The target is a bacterial cyclase, or possibly one domain of it. Its binding site is a largely hydrophobic surface formed by strands, helices and the loops between them, with polar residues scattered among the aromatic and aliphatic ones.

Target sequence: MPEQVTKSIIVKGKVSDIYDIWADFEKFPNFMEPVKRIEKTGDRTSHWVVEGPFDSVIEWDAETTTLEQNKRIAWNSKNGDIKTSGQVTFTELPQNQTQVNVTLQYLPKGISSVIYDKLFGNLEEQLAENLRKFKAFAEEQA

Starting minibinder, 69 residues: SSKREELEEAREEFRQMMKAMSMAMMMNAEARAFGGGAGFFFSEETLKEYMDEAKEMKEEIEELERELQ

Folding the sequences together gives this model.
């Protein structure tokens, strides 16, 4: 049974500006040092390689399933039976505001409730905090 | 034996931890590339704690393996 978390924030700025800031990931402090390589494998597909624990390598394939300018980005990823997906939507609001809504889905199959609670128990709070950081960054840029 | 059962349980727990870590690392990496303006879903501190725990599990497995040789 897939797990899902959804969080949203309201950001001051018109939707096109907020979408562009979100899409320009090079300007954000990111946890990218373990990422060894991202290789495009098609128009909307890529192969990812990250450094894992104990000198291991974690590899997976990802696909952008929806790309609607100024409205929505959605994706899914697969590494064997490990499956994740997500989407972000951007909604224009009155008074020069944009709602940014993020949904993440993942399948915790084969992970005990103890391990799941340890790592994923705070995911919703972490997502909310990261969206607050995005809001702060975006409002200083816009 | 009970030691063999203990070893197999430790191995299974480790496999589940590694699967959870892989899923978390996939989600973190993708936050950036798919318009991940939110940064990280799992903080560096959280991932480090998880890495330390996995290391302890691996060491326990190795100790049990030596005891059964």
């Amino acid at each position: 049974m897939p797990e899902q978390v959804t969080k949203s924030i309201i950001v001051k700025g018109k939707v096109s500006d907020i979408y562009d800031i979100w899409a320009d990931f090079e300007k954000f402090p990111n946890f990218m040092e373990p990422v060894k390589r991202i290789e495009k494998t098609g128009d909307r597909t890529s192969h990812w390689v990250v450094e894992g624990p104990f000198d291991s390598v974690i590899e997976w394939d990802a696909e952008t399933t929806t790309l609607e300018q100024n409205k929505r980005i959605a994706w899914n990823s697969k590494n064997g039976d490990i499956k994740t997906s997500g989407q972000v939507t951007f909604t224009e609001l009155p008074q020069n505001q944009t709602q940014v809504n993020v949904t993440l889905q993942y399948l915790p199959k084969g992970i005990s409730s103890v391990i799941y609670d340890k790592l994923f128990g705070n995911l919703e709070e972490q997502l909310a905090e990261n969206l607050r950081k995005f809001k702060a960054f975006a409002e200083e840029q816009a | 034996s009970s030691k063999r059962e203990e070893l197999e349980e430790a191995r299974e727990e480790f496999r589940q931890m590694m699967k959870a870590m892989s899923m978390a690392m996939m989600m973190n990496a993708e936050a950036r590339a798919f318009g991940g303006g939110a940064g990280f879903f799992f903080s560096e501190e959280t991932l480090k704690e998880y890495m330390d725990e996995a290391k302890e599990m691996k060491e326990e497995i190795e100790e049990l393996e030596r005891e059964l040789q």

All structures and outcomes here are computed, and none is measured. The binder lays its first helix across the target's Trp48, Trp60, Ile82 and Ile111. The loop that follows meets target Leu123, Leu127 and Asn130, and the second helix rests against target Phe54 and Lys118. Each candidate mutates the baseline, the best binder so far.

Under G35I/F40K, predicted binding is unaffected. In the binder's loop, Ile35 settles against target Trp22, which glycine only grazed. Lys40 keeps the hydrogen bond to target Asn130, a bond made through the binder's backbone and so needing no particular side chain. The starting design remains the baseline.

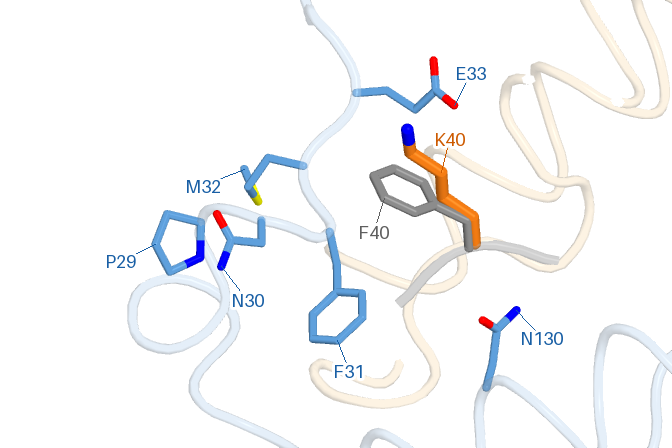
F40K near target Met32, Glu33 and Asn130, with the old side chain in gray, the new one in orange and target residues in blue. Throughout, dashed lines are the polar contacts of just the one model drawn; the text follows the consensus of the predictions, so the two can differ.

For A20V/L47P, predicted binding is much lower, and the complex cannot be modelled reliably. Binder Ala20 lay against target Ile111, where a branched valine may not fit. Leu47 had no consistent target contact, but proline could disrupt the binder's second helix. Either mutation could be responsible, and both are dropped.

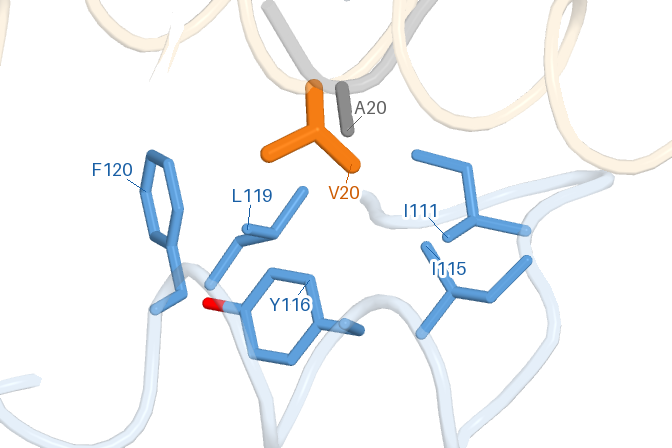
A20V beside target Ile111, Ile115, Leu119 and Phe120.

Introduced into the baseline, S22T/F34Y produces a predicted gain in binding. Both sit in the first helix. Thr22 keeps serine's contact with target Ile58 and adds target Ile82, plausibly through its extra methyl group. Tyr34 stays against target Trp75, leaves target Trp48 and forms a backbone hydrogen bond to target Trp22. The credit cannot be divided, and the pair enters the baseline.

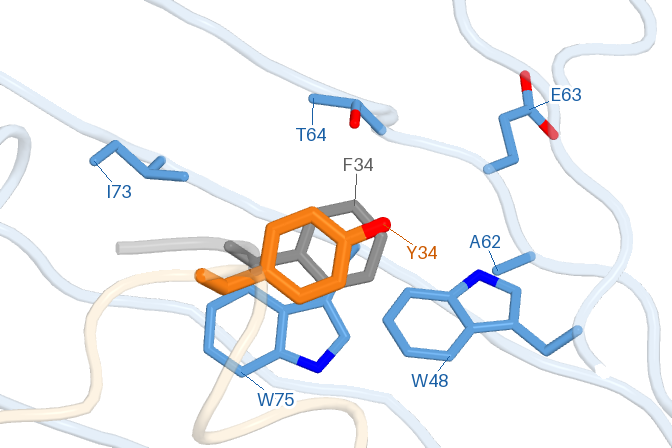
F34Y among target Trp48, Thr64 and Trp75.

Flagging N28S/F41Y: probably far looser than the baseline, with no trustworthy modelled complex. Binder Asn28, in the first helix, touched target Glu33, while Phe41 in the loop nestled among target Leu104, Leu123 and Leu127. A hydroxyl may be costly among those leucines, though the serine could also contribute. Neither is kept.

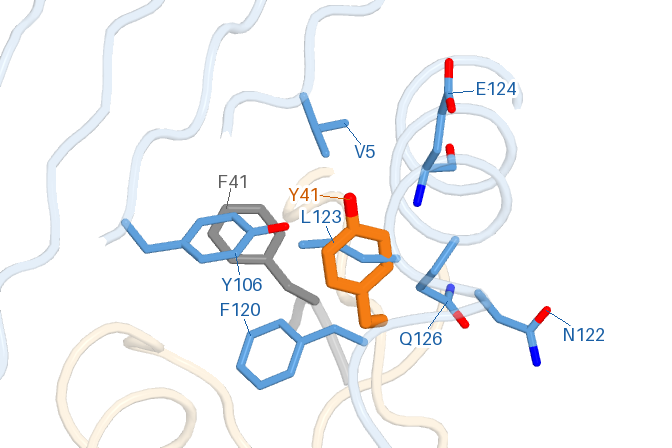
F41Y laid onto the earlier design's pose, near target Tyr106, Phe120 and Leu123.

With Q16R/F41R in place, predicted binding is much weaker than for the baseline, and again the placement is uncertain. Binder Gln16, in the first helix, hydrogen-bonded to both the backbone and side chain of target Ser112, an arrangement arginine may not reproduce. Arg41 brings a charge to the position that faced the leucines. Both substitutions of Phe41 suggest a need for a nonpolar side chain, although neither is tested alone. The baseline stands.

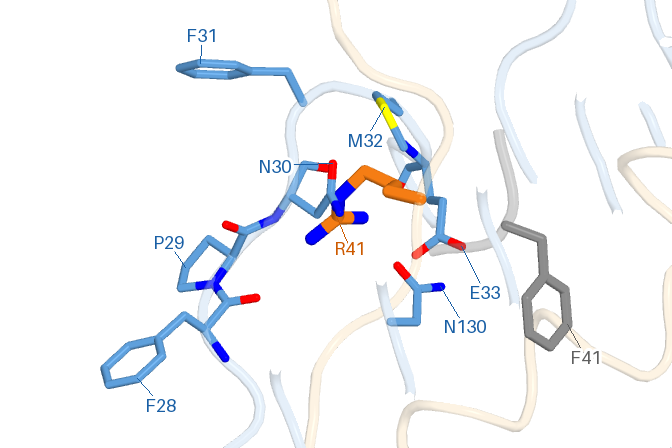
F41R laid onto the earlier design's pose, near target Phe31, Met32 and Asn130.

As for A29R/E53N, the binder is predicted to bind far worse. In the first helix, Ala29 fitted against target Trp48 and Trp60. Arg29 loses the former, reaching target Val35 and the backbone of target Glu33 instead, and may be too large and polar for this spot. In the second helix, Asn53 gives up glutamate's salt bridge to target Lys118. The bridge from binder Lys19 to target Asp81 also disappears. The pair is set aside.

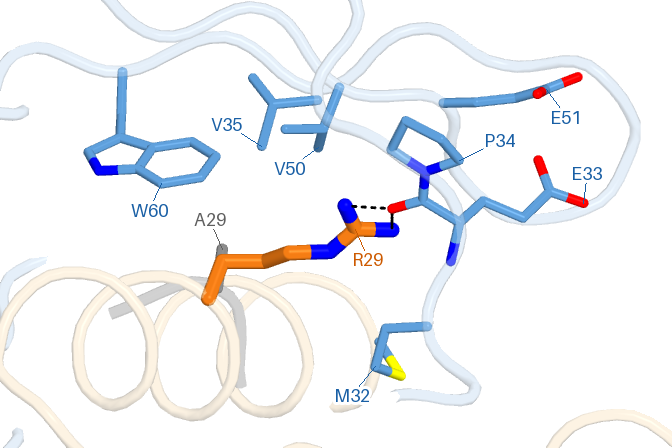
A29R among target Glu33, Val35 and Trp60.

Under R32K/Y34S, predicted binding is worse. Binder Lys32, late in the first helix, meets target Phe25, where arginine made only glancing contacts nearby. Ser34 retains the backbone bond to target Trp22 and still touches target Trp75. The contacts do not explain the loss, though serine offers far less surface than a ring. The baseline is unchanged.

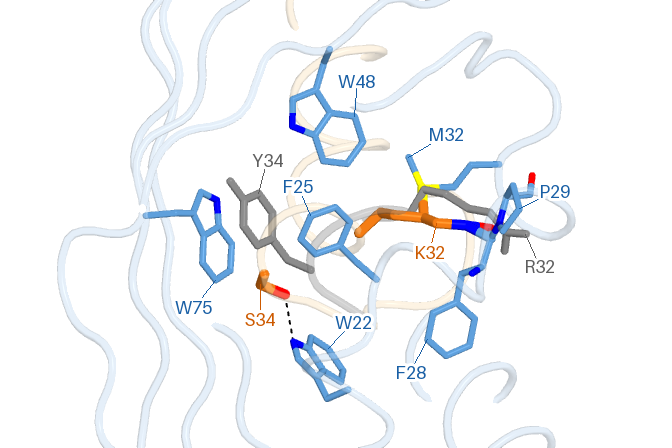
R32K/Y34S near target Trp22, Phe25 and Trp75.

For Y34V/G35L, predicted binding is lower. Binder Val34 touches target Trp75 but loses the backbone bond to target Trp22, which Leu35 now leans against. The similar Ile35 appeared in a neutral candidate, so suspicion falls on the smaller side chain at position 34. Tyr34 and Gly35 stay.

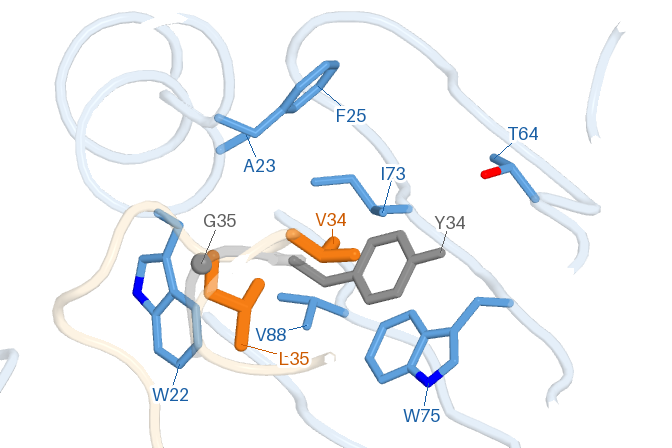
Y34V/G35L near target Trp22, Thr64 and Trp75.

Introduced into the baseline, F40K/E53M produces no net change in predicted binding. Binder Lys40 again preserves the backbone bond to target Asn130, while losing phenylalanine's contact with target Gln126. Met53 replaces the salt bridge to target Lys118 with nonpolar contact, suggesting that the bridge is dispensable. Neither mutation is carried forward.

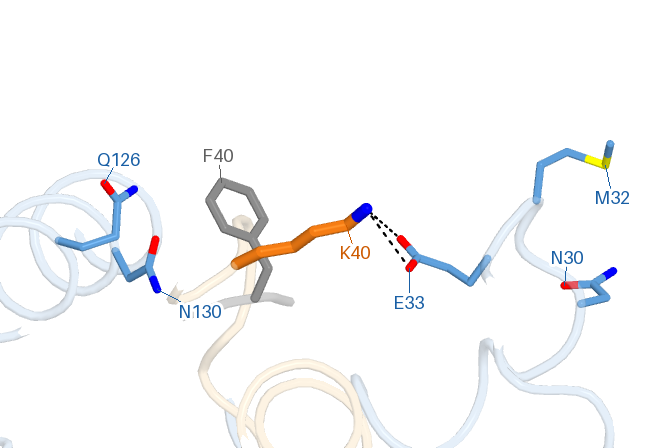
F40K near target Glu33, Gln126 and Asn130.

Flagging A29F/E53S: probably looser than the baseline. Binder Phe29 keeps target Trp48 and Trp60 and adds target Pro34, Val35 and Val50, while Ser53 hardly reaches target Lys118. The added contact brings no net benefit. Position 29 may be crowded, or position 53 may need a longer side chain, and both readings also fit A29R/E53N. The baseline holds.

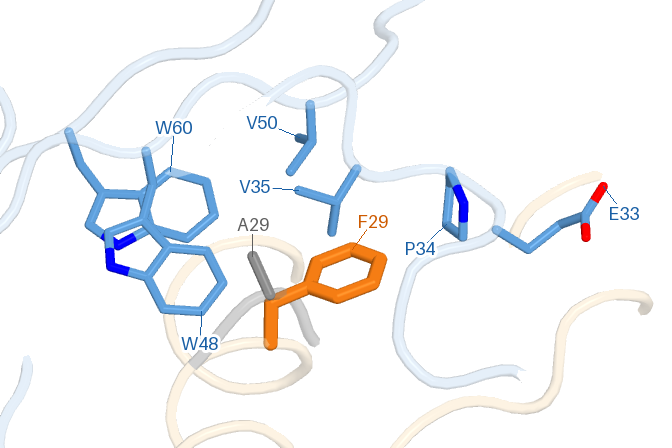
A29F among target Val35, Trp48, Val50 and Trp60.

With E44Y/E53K in place, predicted binding is about the same as for the baseline. In the binder's second helix, Tyr44 trades glutamate's contact with target Phe31 for target Met32 and Pro34. Lys53 puts a like charge beside target Lys118. Unless the tyrosine masks a penalty, charge matters little there. The pair is not adopted.

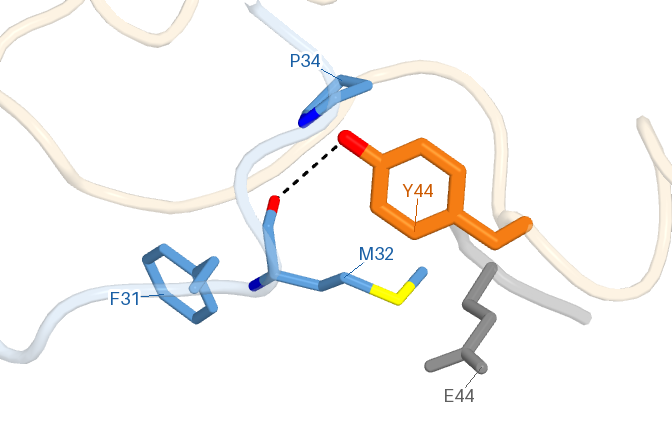
E44Y beside target Phe31, Met32 and Pro34.

As for G37Y/F40T, the binder is predicted to bind about as well as before. In its loop, Tyr37 reaches target Lys133, Phe134 and Phe137, where glycine had scant contact, and Thr40 keeps the backbone bond to target Asn130 but leaves target Gln126. The contacts do not show why the new aromatic packing yields no gain. The baseline carries on.

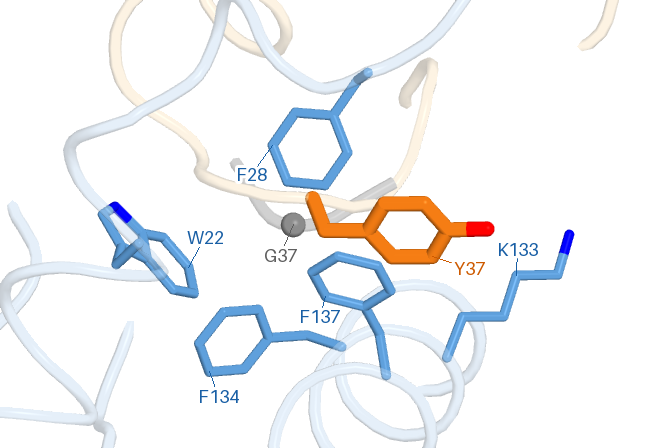
G37Y beside target Lys133, Phe134 and Phe137.

Under K19R/R32A, predicted binding is unaffected. In the first helix, Arg19 preserves lysine's salt bridge to target Asp81 and hydrogen bond to the backbone of target Lys109, and adds contact with target Gly110. Ala32 sits against target Phe31 and Met32, so the long arginine it replaces seems unnecessary. Neither is retained.

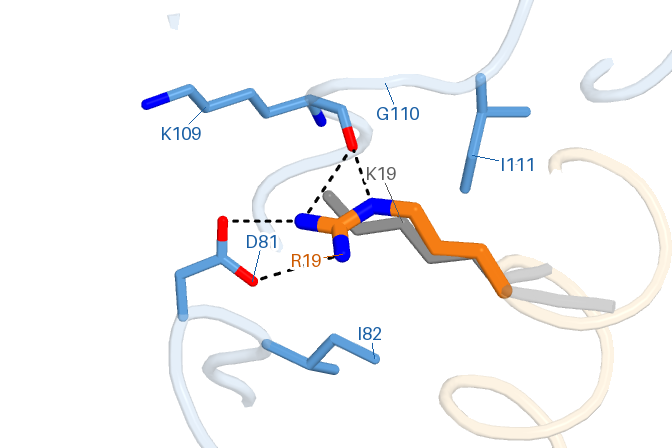
K19R near target Asp81, Lys109, Gly110 and Ile111.

For M17F/F40M, predicted binding is higher. In the first helix, Phe17 keeps methionine's contact with target Ile115 and extends to target Leu119, a nonpolar pair well suited to a ring. Binder Met40 holds the backbone bond to target Asn130 and loses target Gln126. Earlier changes at position 40 came in neutral candidates, making Phe17 the likelier contributor, though it is not isolated. Both join the baseline.

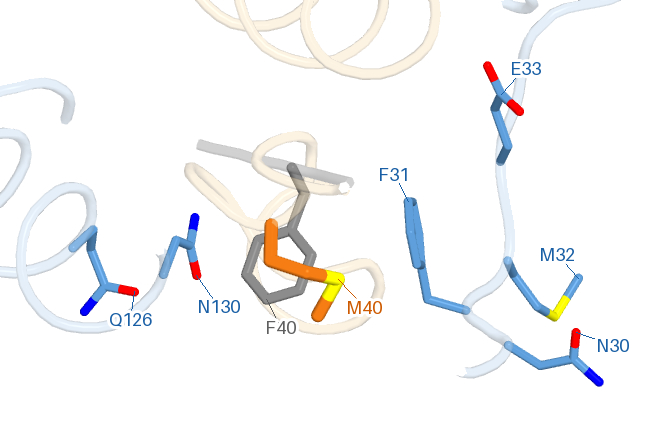
F40M near target Met32, Gln126 and Asn130.

Introduced into the baseline, Y34R/G39M produces no net change in predicted binding. Binder Arg34 loses the backbone bond but lies against target Trp22 and Trp75, as its long, flat-ended side chain allows. Met39, previously a loop glycine without lasting contact, reaches target Trp22 and Asn130. Set beside serine and valine, arginine hints that size helps at position 34, unless Met39 compensates. The baseline stays as it is.

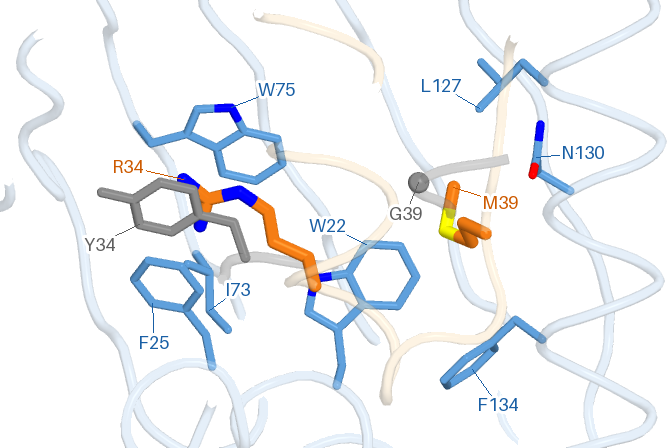
Y34R/G39M near target Trp22, Trp75 and Asn130.

Flagging M27F/R32Y: probably far looser than the baseline. In the first helix, Phe27 keeps methionine's contacts with target Thr84, Leu104 and Tyr106 but exchanges target Leu123 for Phe120. Tyr32 moves from target Phe31 to Phe25 and Met32. Farther away, binder Met51 loses target Gly52 and Pro53. One or both rigid rings may disturb the binder's seating, and the pair is dropped.

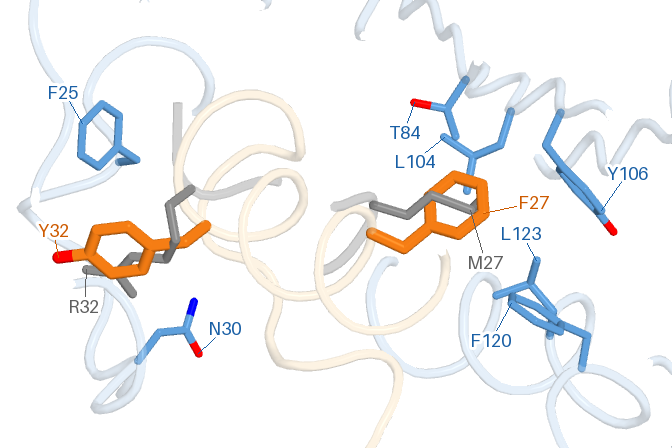
M27F/R32Y among target Phe25, Thr84, Leu104, Tyr106 and Phe120.

With M26Q/F42W in place, predicted binding is stronger than for the baseline. In the first helix, Gln26 keeps methionine's packing against target Trp60 and Ile82, and its amide adds hydrogen bonds to target Ser77, Thr84 and the Ile82 backbone. In the loop, Trp42 keeps phenylalanine's contact with target Phe120, adds target Leu123 and hydrogen-bonds to the backbone of target Leu119. Each mutation appears to satisfy polar groups within a hydrophobic patch. The gain belongs to the pair and comes despite losing the salt bridge from binder Lys19 to target Asp81. Both are kept.

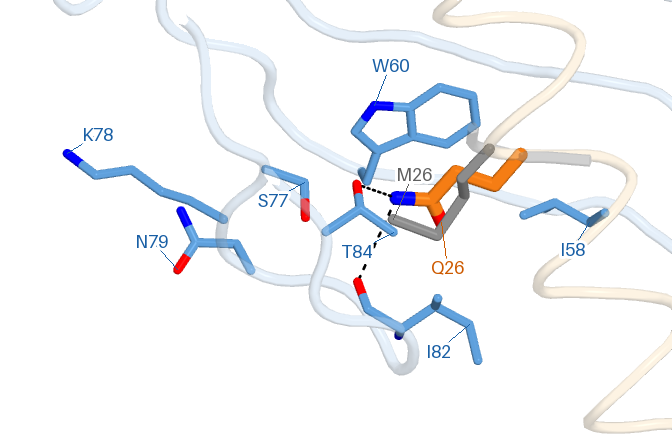
M26Q among target Trp60, Ser77, Ile82 and Thr84.

The best design overall carries M17F/S22T/M26Q/F34Y/F40M/F42W. It is predicted to bind far better than the start, and its interface is modelled with confidence.

Final sequence: SSKREELEEAREEFRQFMKAMTMAMQMNAEARAYGGGAGMFWSEETLKEYMDEAKEMKEEIEELERELQ

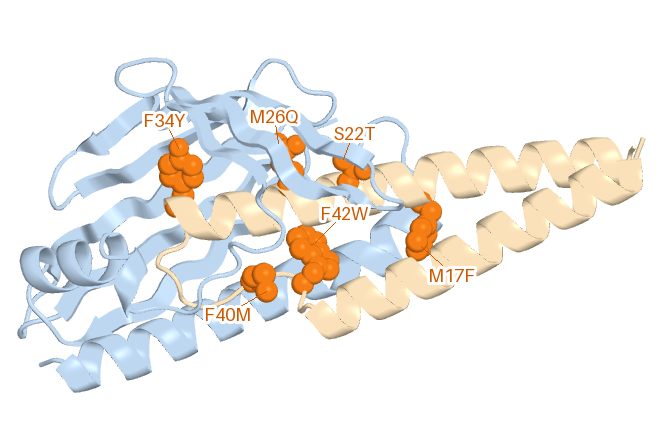
The final complex, with the target in pale blue, the binder in pale orange and side chains that differ from the start as orange spheres.

The predictions favor a binder whose first helix and loop combine close nonpolar packing with well-placed hydrogen bonds, though every inference rests on paired mutations. On the helix, that means Phe17 against target Ile115 and Leu119, Thr22 against target Ile58 and Ile82, Gln26 bonding to target Ser77 and Thr84, and a large residue such as Tyr34 at target Trp75. Binder Gln16 at target Ser112, the small Ala20 and Ala29, and the flexible Met27 are best retained. In the loop, the favored residues are Phe41 among the target's leucines and Trp42 beside target Leu119 and Phe120. Binder Phe14, Met18 and Met51 cover the target's Pro53 and Phe54 region but are untested.

Binder position 40 accepts varied side chains, and the salt bridges to target Asp81 and Lys118 appear optional. The predictions argue against polar groups at binder position 41, extra bulk at 20, 27 or 29, proline in the second helix, and small residues at 34 and possibly 53. Adding bulk to the loop glycines creates contacts without any predicted gain.